Reading a minibinder interface on ribosomal protein S9

The starting design is a 69-residue minibinder whose two helices lie against archaeal 30S ribosomal protein S9.

Target: MSSSSMMELYPGARKTARAVAVISEGKGRVWINNTPLEIIEPEVARYIILTPLILAGDARDKVDLKVKVEGGGVIGQALASAIAIARALTGYAKGKREVKDHPLPKNVREEIKKRIIEYDRHLLIGDPRQKEPKKFGGPGARRRRQKSYR

Starting binder: DKKLAKLIAKFLPKMMKALAKYIEEYAEKIEEGDDDDEDEEEEFKEGVSVMLKRIARHMKLLAKYLYNQ

This is the structural model for those sequences.
């Protein structure tokens, strides 16, 4: 990124996966790690990522989105990317200051935010659940180490 | 409202097809021999769970639109 460019970054996370989205005025193009969304595999990951874009409706066609994601598995990365995209579309988590230079007007961003919250609020606020570490000894060890004190 | 419902109706069958393909591909992997990797199985279960929830939410939104007509 050049020193003359200022871009707002919108983070998303799921378990160990971390994503960052950048939104700009455009024609509805979306890239995940430099891969167009339309060819992402498996298809379930594609539709997981696509959900906030569906909820954006016509506004999707007025913006471009670039997402960088790392960590976790394929499904976790798709979920983290979806959260990052949802936050980028709405300008979410900018704190209390006004969002400047966002390609979507405030009224459009608020409408998208309302749709997303009604659909699944975790797309904006994330899911703080952390996957428990694997236990030693494989599957059988879990049954021998029951938490039965209650 | 109505525009959103049309988009949801457009993508719902595509999501169902994608989920079915995901399940078939995993089943084929099991049939080819050995896929008892706990991490891969957990990722598959998560993918199925997320997609089922998303499909259900799409269905609820579509039903809501139909009741408001």
């Amino acid at each position: 990124m050049s020193s003359s460019s200022m871009m707002e970054l919108y983070p998303g996370a799921r378990k160990t996966a971390r994503a960052v989205a950048v939104i700009s005025e455009g024609k509805g193009r979306v890239w995940i790690n430099n891969t167009p969304l339309e060819i992402i595999e498996p298809e379930v990951a594609r539709y997981i990522i696509l959900t906030p874009l569906i909820l954006a409706g016509d506004a999707r066609d007025k913006v471009d989105l670039k997402v960088k994601v790392e960590g976790g598995g394929v499904i976790g990365q798709a979920l983290a990317s979806a959260i990052a995209i949802a936050r980028a579309l709405t300008g979410y988590a900018k704190g209390k200051r006004e969002v400047k230079d966002h390609p979507l007007p405030k009224n459009v961003r608020e409408e998208i935010k309302k749709r997303i919250i009604e659909y699944d609020r975790h797309l904006l606020i994330g899911d703080p659940r952390q996957k428990e570490p694997k236990k030693f000894g494989g599957p059988g060890a879990r049954r021998r180490r029951q938490k039965s004190y209650r | 409202d109505k525009k959103l419902a049309k988009l949801i109706a457009k993508f719902l069958p595509k999501m169902m097809k994608a989920l079915a393909k995901y399940i078939e591909e995993y089943a084929e992997k099991i049939e080819e021999g050995d896929d008892d990797d706990e991490d891969e199985e957990e990722e598959f279960k998560e993918g199925v769970s997320v997609m089922l929830k998303r499909i259900a939410r799409h269905m609820k939104l579509l039903a809501k639109y139909l009741y408001n007509q």

The binder's first helix runs along target Y47 and reaches toward D58. Its second stretches from the target's G73–I75 region across I48 to Y119. All structures and binding outcomes here are computed, not measured. Each mutant is made from the baseline, the best design so far, and compared with it.

Q: What happens to binding in A18M+L19M+Y22Q? Binder A18 touches target E43 and Y47, L19 grazes V44, and Y22 rests against P42 and V44.

A: It likely drops sharply. M18 adds target V44, M19 still grazes it, and Q22 loses P42. Farther away, binder E43 loses its hydrogen bond to target V74, so the changes may unsettle the second helix too.

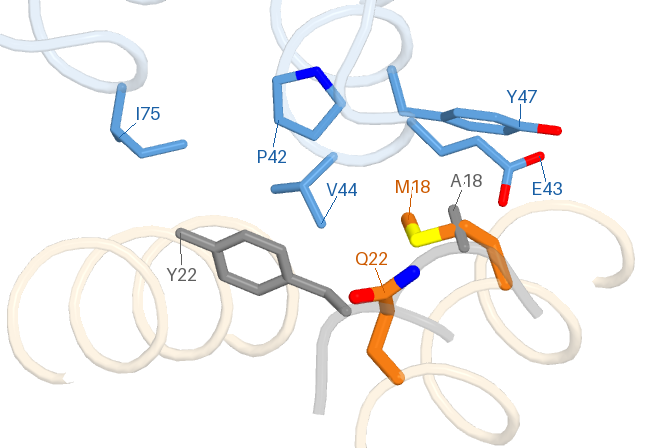
A18M and Y22Q near target P42, V44 and Y47, with old side chains gray, new ones orange and target residues blue. Dashes in these pictures mark polar contacts in a single prediction; some don't hold up in repeat predictions, and the text doesn't count them.

Q: Should I expect E43Q+L61F to boost binding? Binder E43 lies against target G73, V74 and I75, hydrogen-bonding to the V74 backbone; L61 touches target Y119.

A: No, expect a decline. Q43 still bonds to the target backbone, but F61 finds no steady partner and binder H58 loses its bond to Y119. Either that loosening or the missing charge could be responsible.

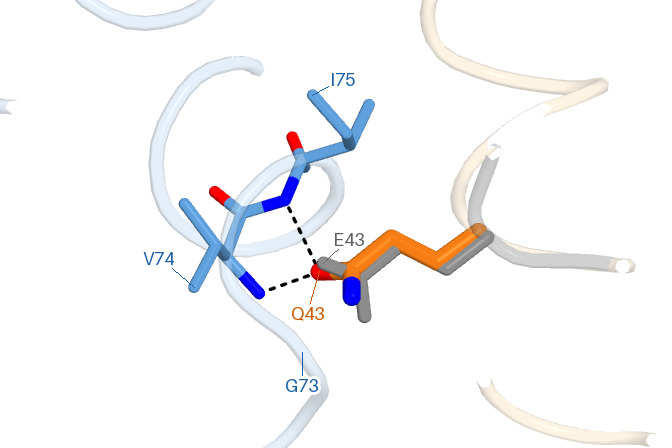
E43Q beside target G73, V74 and I75.

Q: After Y22L+E43D, how well does this binder bind? Y22 covers target P42 and V44, and binder E43 holds the G73–I75 region.

A: Probably far less well. D43 keeps those contacts, while L22 loses target P42 and binder F11 leaves target Y47. Shorter side chains may seat the helices poorly, though the contacts hardly explain so large a fall.

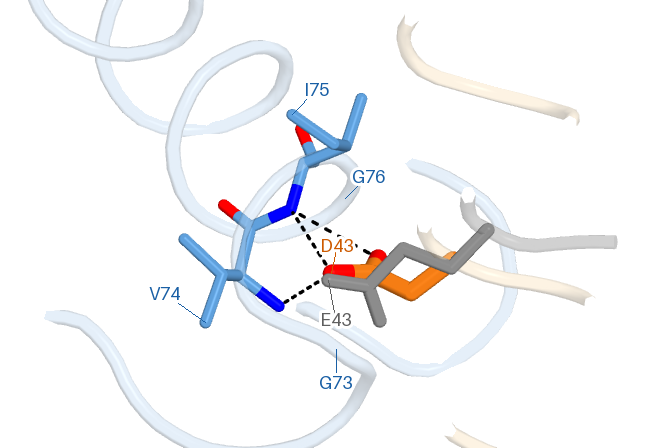
E43D beside target G73–G76.

Q: What happens to binding in E38Y+E43K? Binder E38 brushes target R142, and binder E43 bonds to the V74 backbone.

A: It likely goes far down. Neither new residue makes steady contact. Backbone NH groups welcome a hydrogen-bond acceptor such as glutamate, a role lysine plausibly cannot fill.

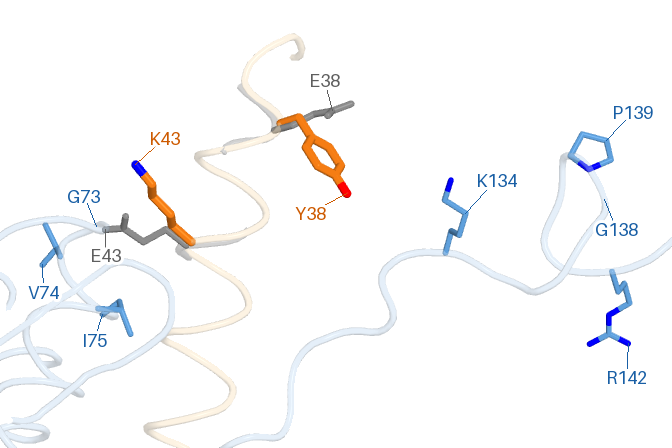
E43K and E38Y with target G73–I75 and R142.

Q: Should I expect D39Y+E43M+M51Y to boost binding? Binder D39 has no steady partner, E43 meets target G73–I75, and M51 touches target V44.

A: No, expect a steep decline. The complex cannot be placed reliably, so there are no new contacts to read. Losing the acceptor at binder position 43 and crowding position 51 are both possible causes.

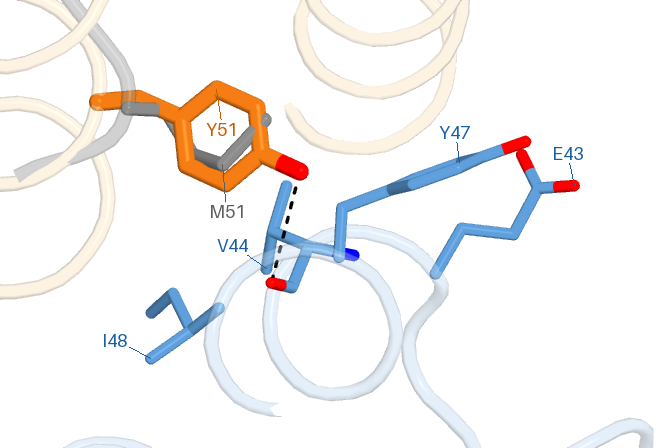
M51Y near target V44, Y47 and I48.

Q: After K14M+K21Y+E38W, how well does this binder bind? Binder K14 lies along target Y47, while K21 and E38 only skim target E43 and R142, respectively.

A: Probably less well. M14 keeps Y47, Y21 remains marginal, and W38 settles against R142. These contacts do not explain the decline.

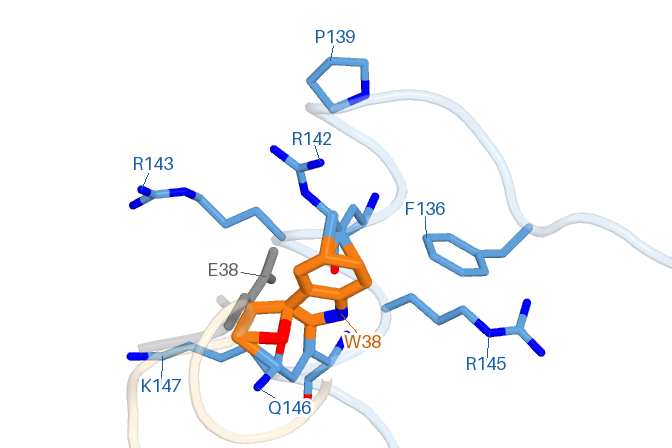
E38W near target P139, R142 and R143.

Q: What happens to binding in L12I+K53R+H58S? Binder L12 and K53 have no steady partners; H58 touches and hydrogen-bonds to target Y119.

A: It likely goes up, and this mutant becomes the baseline. I12 stays off the interface, R53 nears the like-charged target R129, and S58 keeps the Y119 bond. The binder shifts, bringing K64 onto target E118 and taking L61 off Y119. The smaller serine may permit this reseating, but its effect is not isolated.

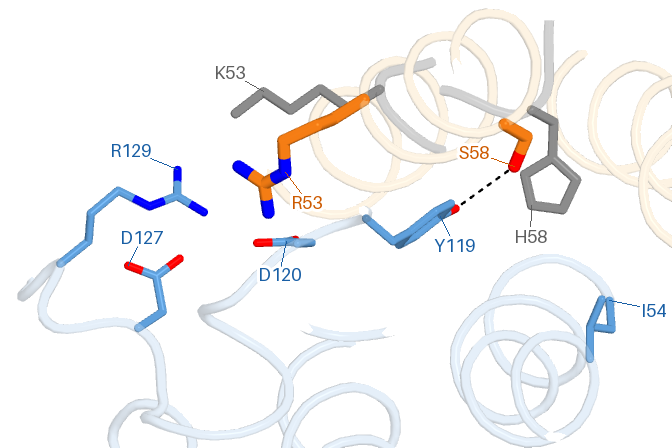
H58S and K53R near target Y119, D120 and R129.

Q: Should I expect L19N+R54M to boost binding? Binder L19 grazes target V44. R54 hydrogen-bonds to target T51 and the I48 backbone, touches T51 and Y119, and bonds to Y119 through its own backbone.

A: No, expect little change, so the baseline stands. N19 remains peripheral. M54 keeps the backbone bond and nestles against I48 and T51, suggesting that nonpolar contact can replace arginine's side-chain hydrogen bonds.

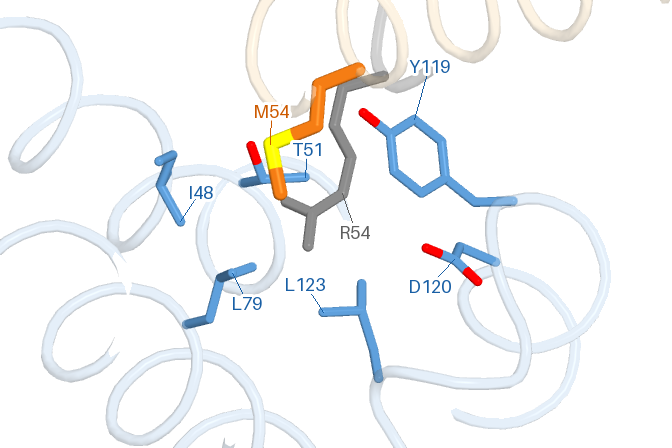
R54M among target I48, T51 and Y119.

Q: After M15K+D37N+D39N, how well does this binder bind? Binder M15 touches target Y47; neither aspartate has a steady partner.

A: Probably less well. K15 still meets Y47 and the asparagines stay unengaged, but the binder shifts and K64 leaves target E118. Putting a charge where methionine sat may be costly.

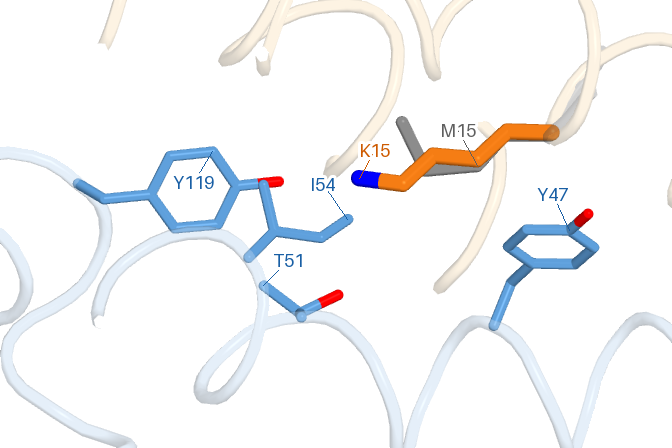
M15K near target Y47, T51 and I54.

Q: What happens to binding in L7R+R54L? Binder L7 only brushes target I54 and G57, while R54 bonds to target I48, T51 and Y119.

A: It likely rises, and both changes join the baseline. R7 forms a salt bridge with target D58 and a hydrogen bond to the G57 backbone. L54 fits against target I48 and Y119, keeping its backbone bond. Since methionine at 54 came with little predicted change, R7 may supply much of the gain, though leucine could contribute.

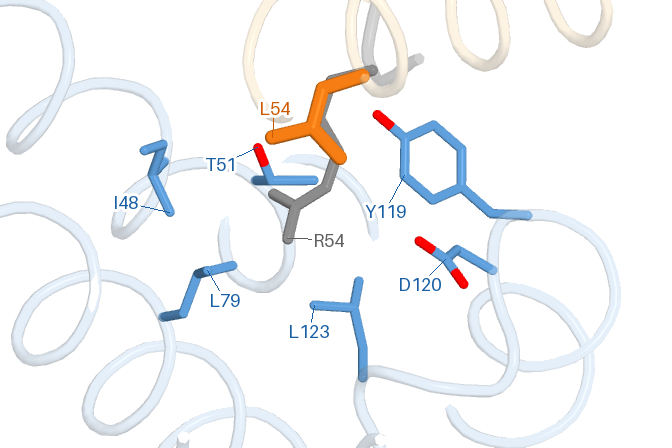
R54L among target I48, T51, L79 and Y119.

Q: Should I expect K14E+A18V+K21R to boost binding? Binder K14 touches target Y47, A18 meets target E43, V44 and Y47, and K21 skims that same glutamate.

A: No, expect about the same, and the baseline stays. E14 hydrogen-bonds to Y47, V18 keeps alanine's partners, and R21 forms a salt bridge with target E43. Binder M51 loses target I48, however. Exposed polar pairs may add little because water competes for them.

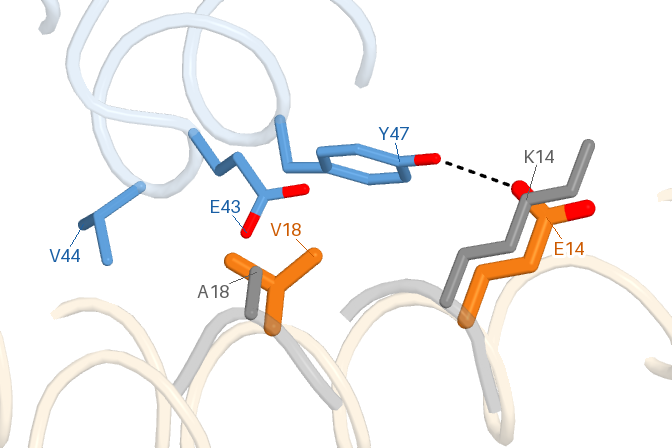
A18V and K14E beside target E43, V44 and Y47.

Q: After K14F+E46R+S58R, how well does this binder bind? Binder K14 touches target Y47, E46 forms salt bridges with target R14 and K15, and S58 bonds to target Y119.

A: Probably much less well, and no dependable binding arrangement emerges. Arginine at 46 would face positive target residues, making repulsion a plausible cause, although the other changes could share the blame.

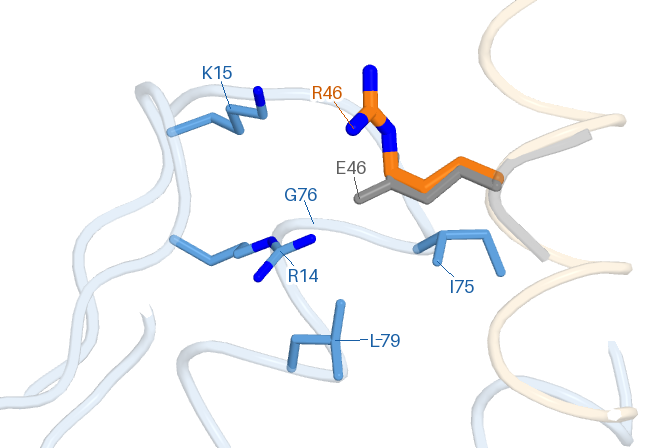
E46R near target R14, K15 and I75.

Q: What happens to binding in R7L+L54H? Binder R7 engages target G57 and D58; L54 sits against target I48 and Y119.

A: It likely falls a long way. L7 has no steady partner. H54 bonds to target T51 and keeps Y119, but loses I48, as does binder M51. The new hydrogen bond apparently cannot repay the lost salt bridge and nonpolar contact.

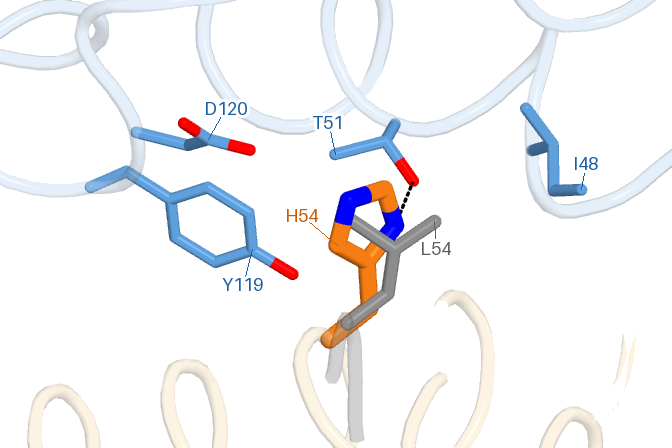
L54H among target I48, T51 and Y119.

Q: Should I expect R53K+L54N+S58N to boost binding? In this baseline, binder R53 forms a salt bridge with target D120, L54 touches target I48 and Y119, and S58 bonds to Y119.

A: No, expect a decline. Both asparagines hydrogen-bond to Y119, but N54 gives up leucine's close fit. K53 loses the salt bridge and sits near the positive target R129. Either loss could matter.

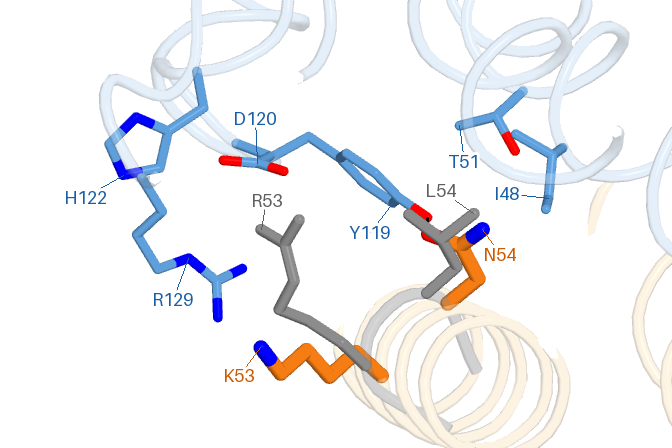
L54N and R53K near target I48, Y119, D120 and R129.

Q: After R7Y+M15Y+K64R, how well does this binder bind? Binder R7 holds target G57 and D58, M15 touches Y47, and K64 pairs with target E118.

A: Probably less well. Both tyrosines reach target I54, and Y15 also keeps Y47 and bonds to T51. Yet R64 has no steady partner, and the salt bridges from binder positions 7 and 64 disappear, which may outweigh the aromatic contacts.

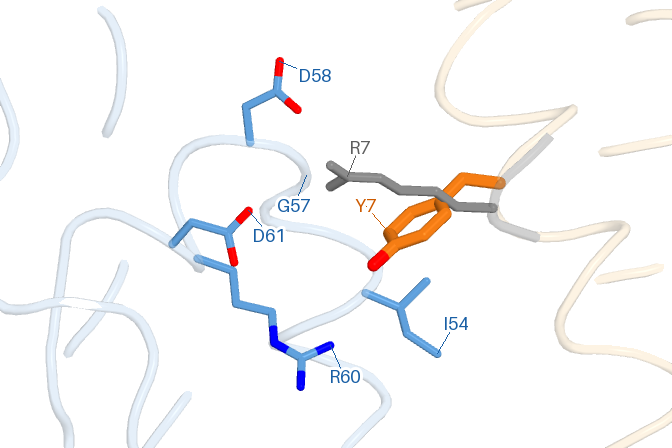
R7Y near target I54, G57 and D58.

Q: What happens to binding in K3N+E46G+S58F? Binder K3 pairs with target D58, E46 pairs with target R14 and K15 and touches I75, and S58 bonds to target Y119.

A: It likely stays put, and so does the baseline. N3 and G46 lose the salt bridges, while F58 spreads across target T51, I54, L55 and Y119. Its nonpolar contact may offset those losses, or the bridges may contribute little.

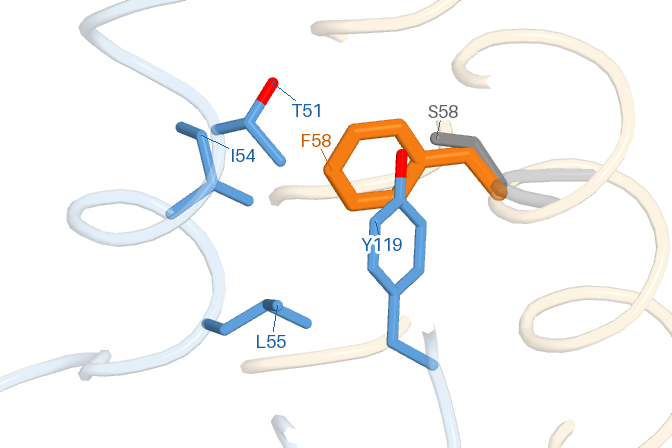
S58F among target T51, I54, L55 and Y119.

The best design overall carries L7R+L12I+K53R+R54L+H58S. Its modelled interface is confident, and it is predicted to bind far better than the start.

Final binder: DKKLAKRIAKFIPKMMKALAKYIEEYAEKIEEGDDDDEDEEEEFKEGVSVMLRLIARSMKLLAKYLYNQ

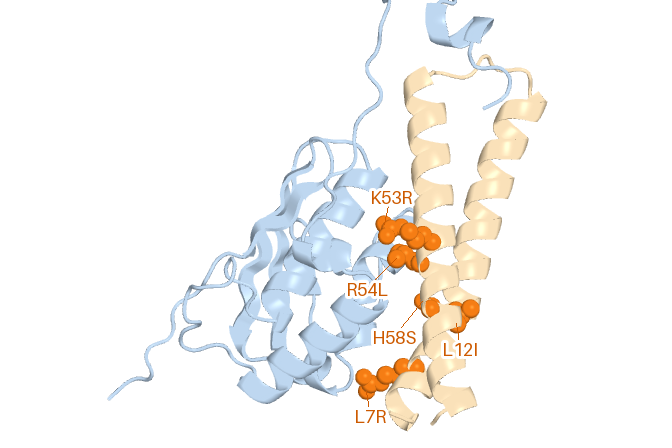
The final complex, with the target pale blue, the binder pale orange and side chains that differ from the start as orange spheres.

What does this target want? The predictions favor a nonpolar center: binder F11, M15 and a small residue at 18 along target Y47, Y22 against V44, and V50, M51 and L54 around I48. Leucine suits binder position 54, methionine appears tolerated, and histidine and asparagine occur only in mutants that fare worse. Near target Y119, binder position 58 accommodates serine's hydrogen bond or, apparently, phenylalanine's broad contact.

Around that center, the predictions favor binder R7 facing target D58, R53 facing D120, K64 facing E118, and glutamate at 43 against the V74–I75 backbone. Every mutant that replaces binder E43, Y22, M15 or R7 is predicted to bind less well, although each carries other changes too. The patterns to avoid are a positive charge facing target R14 and K15, a charge at binder position 15, and trading established salt bridges or nonpolar contact merely to add a hydrogen bond.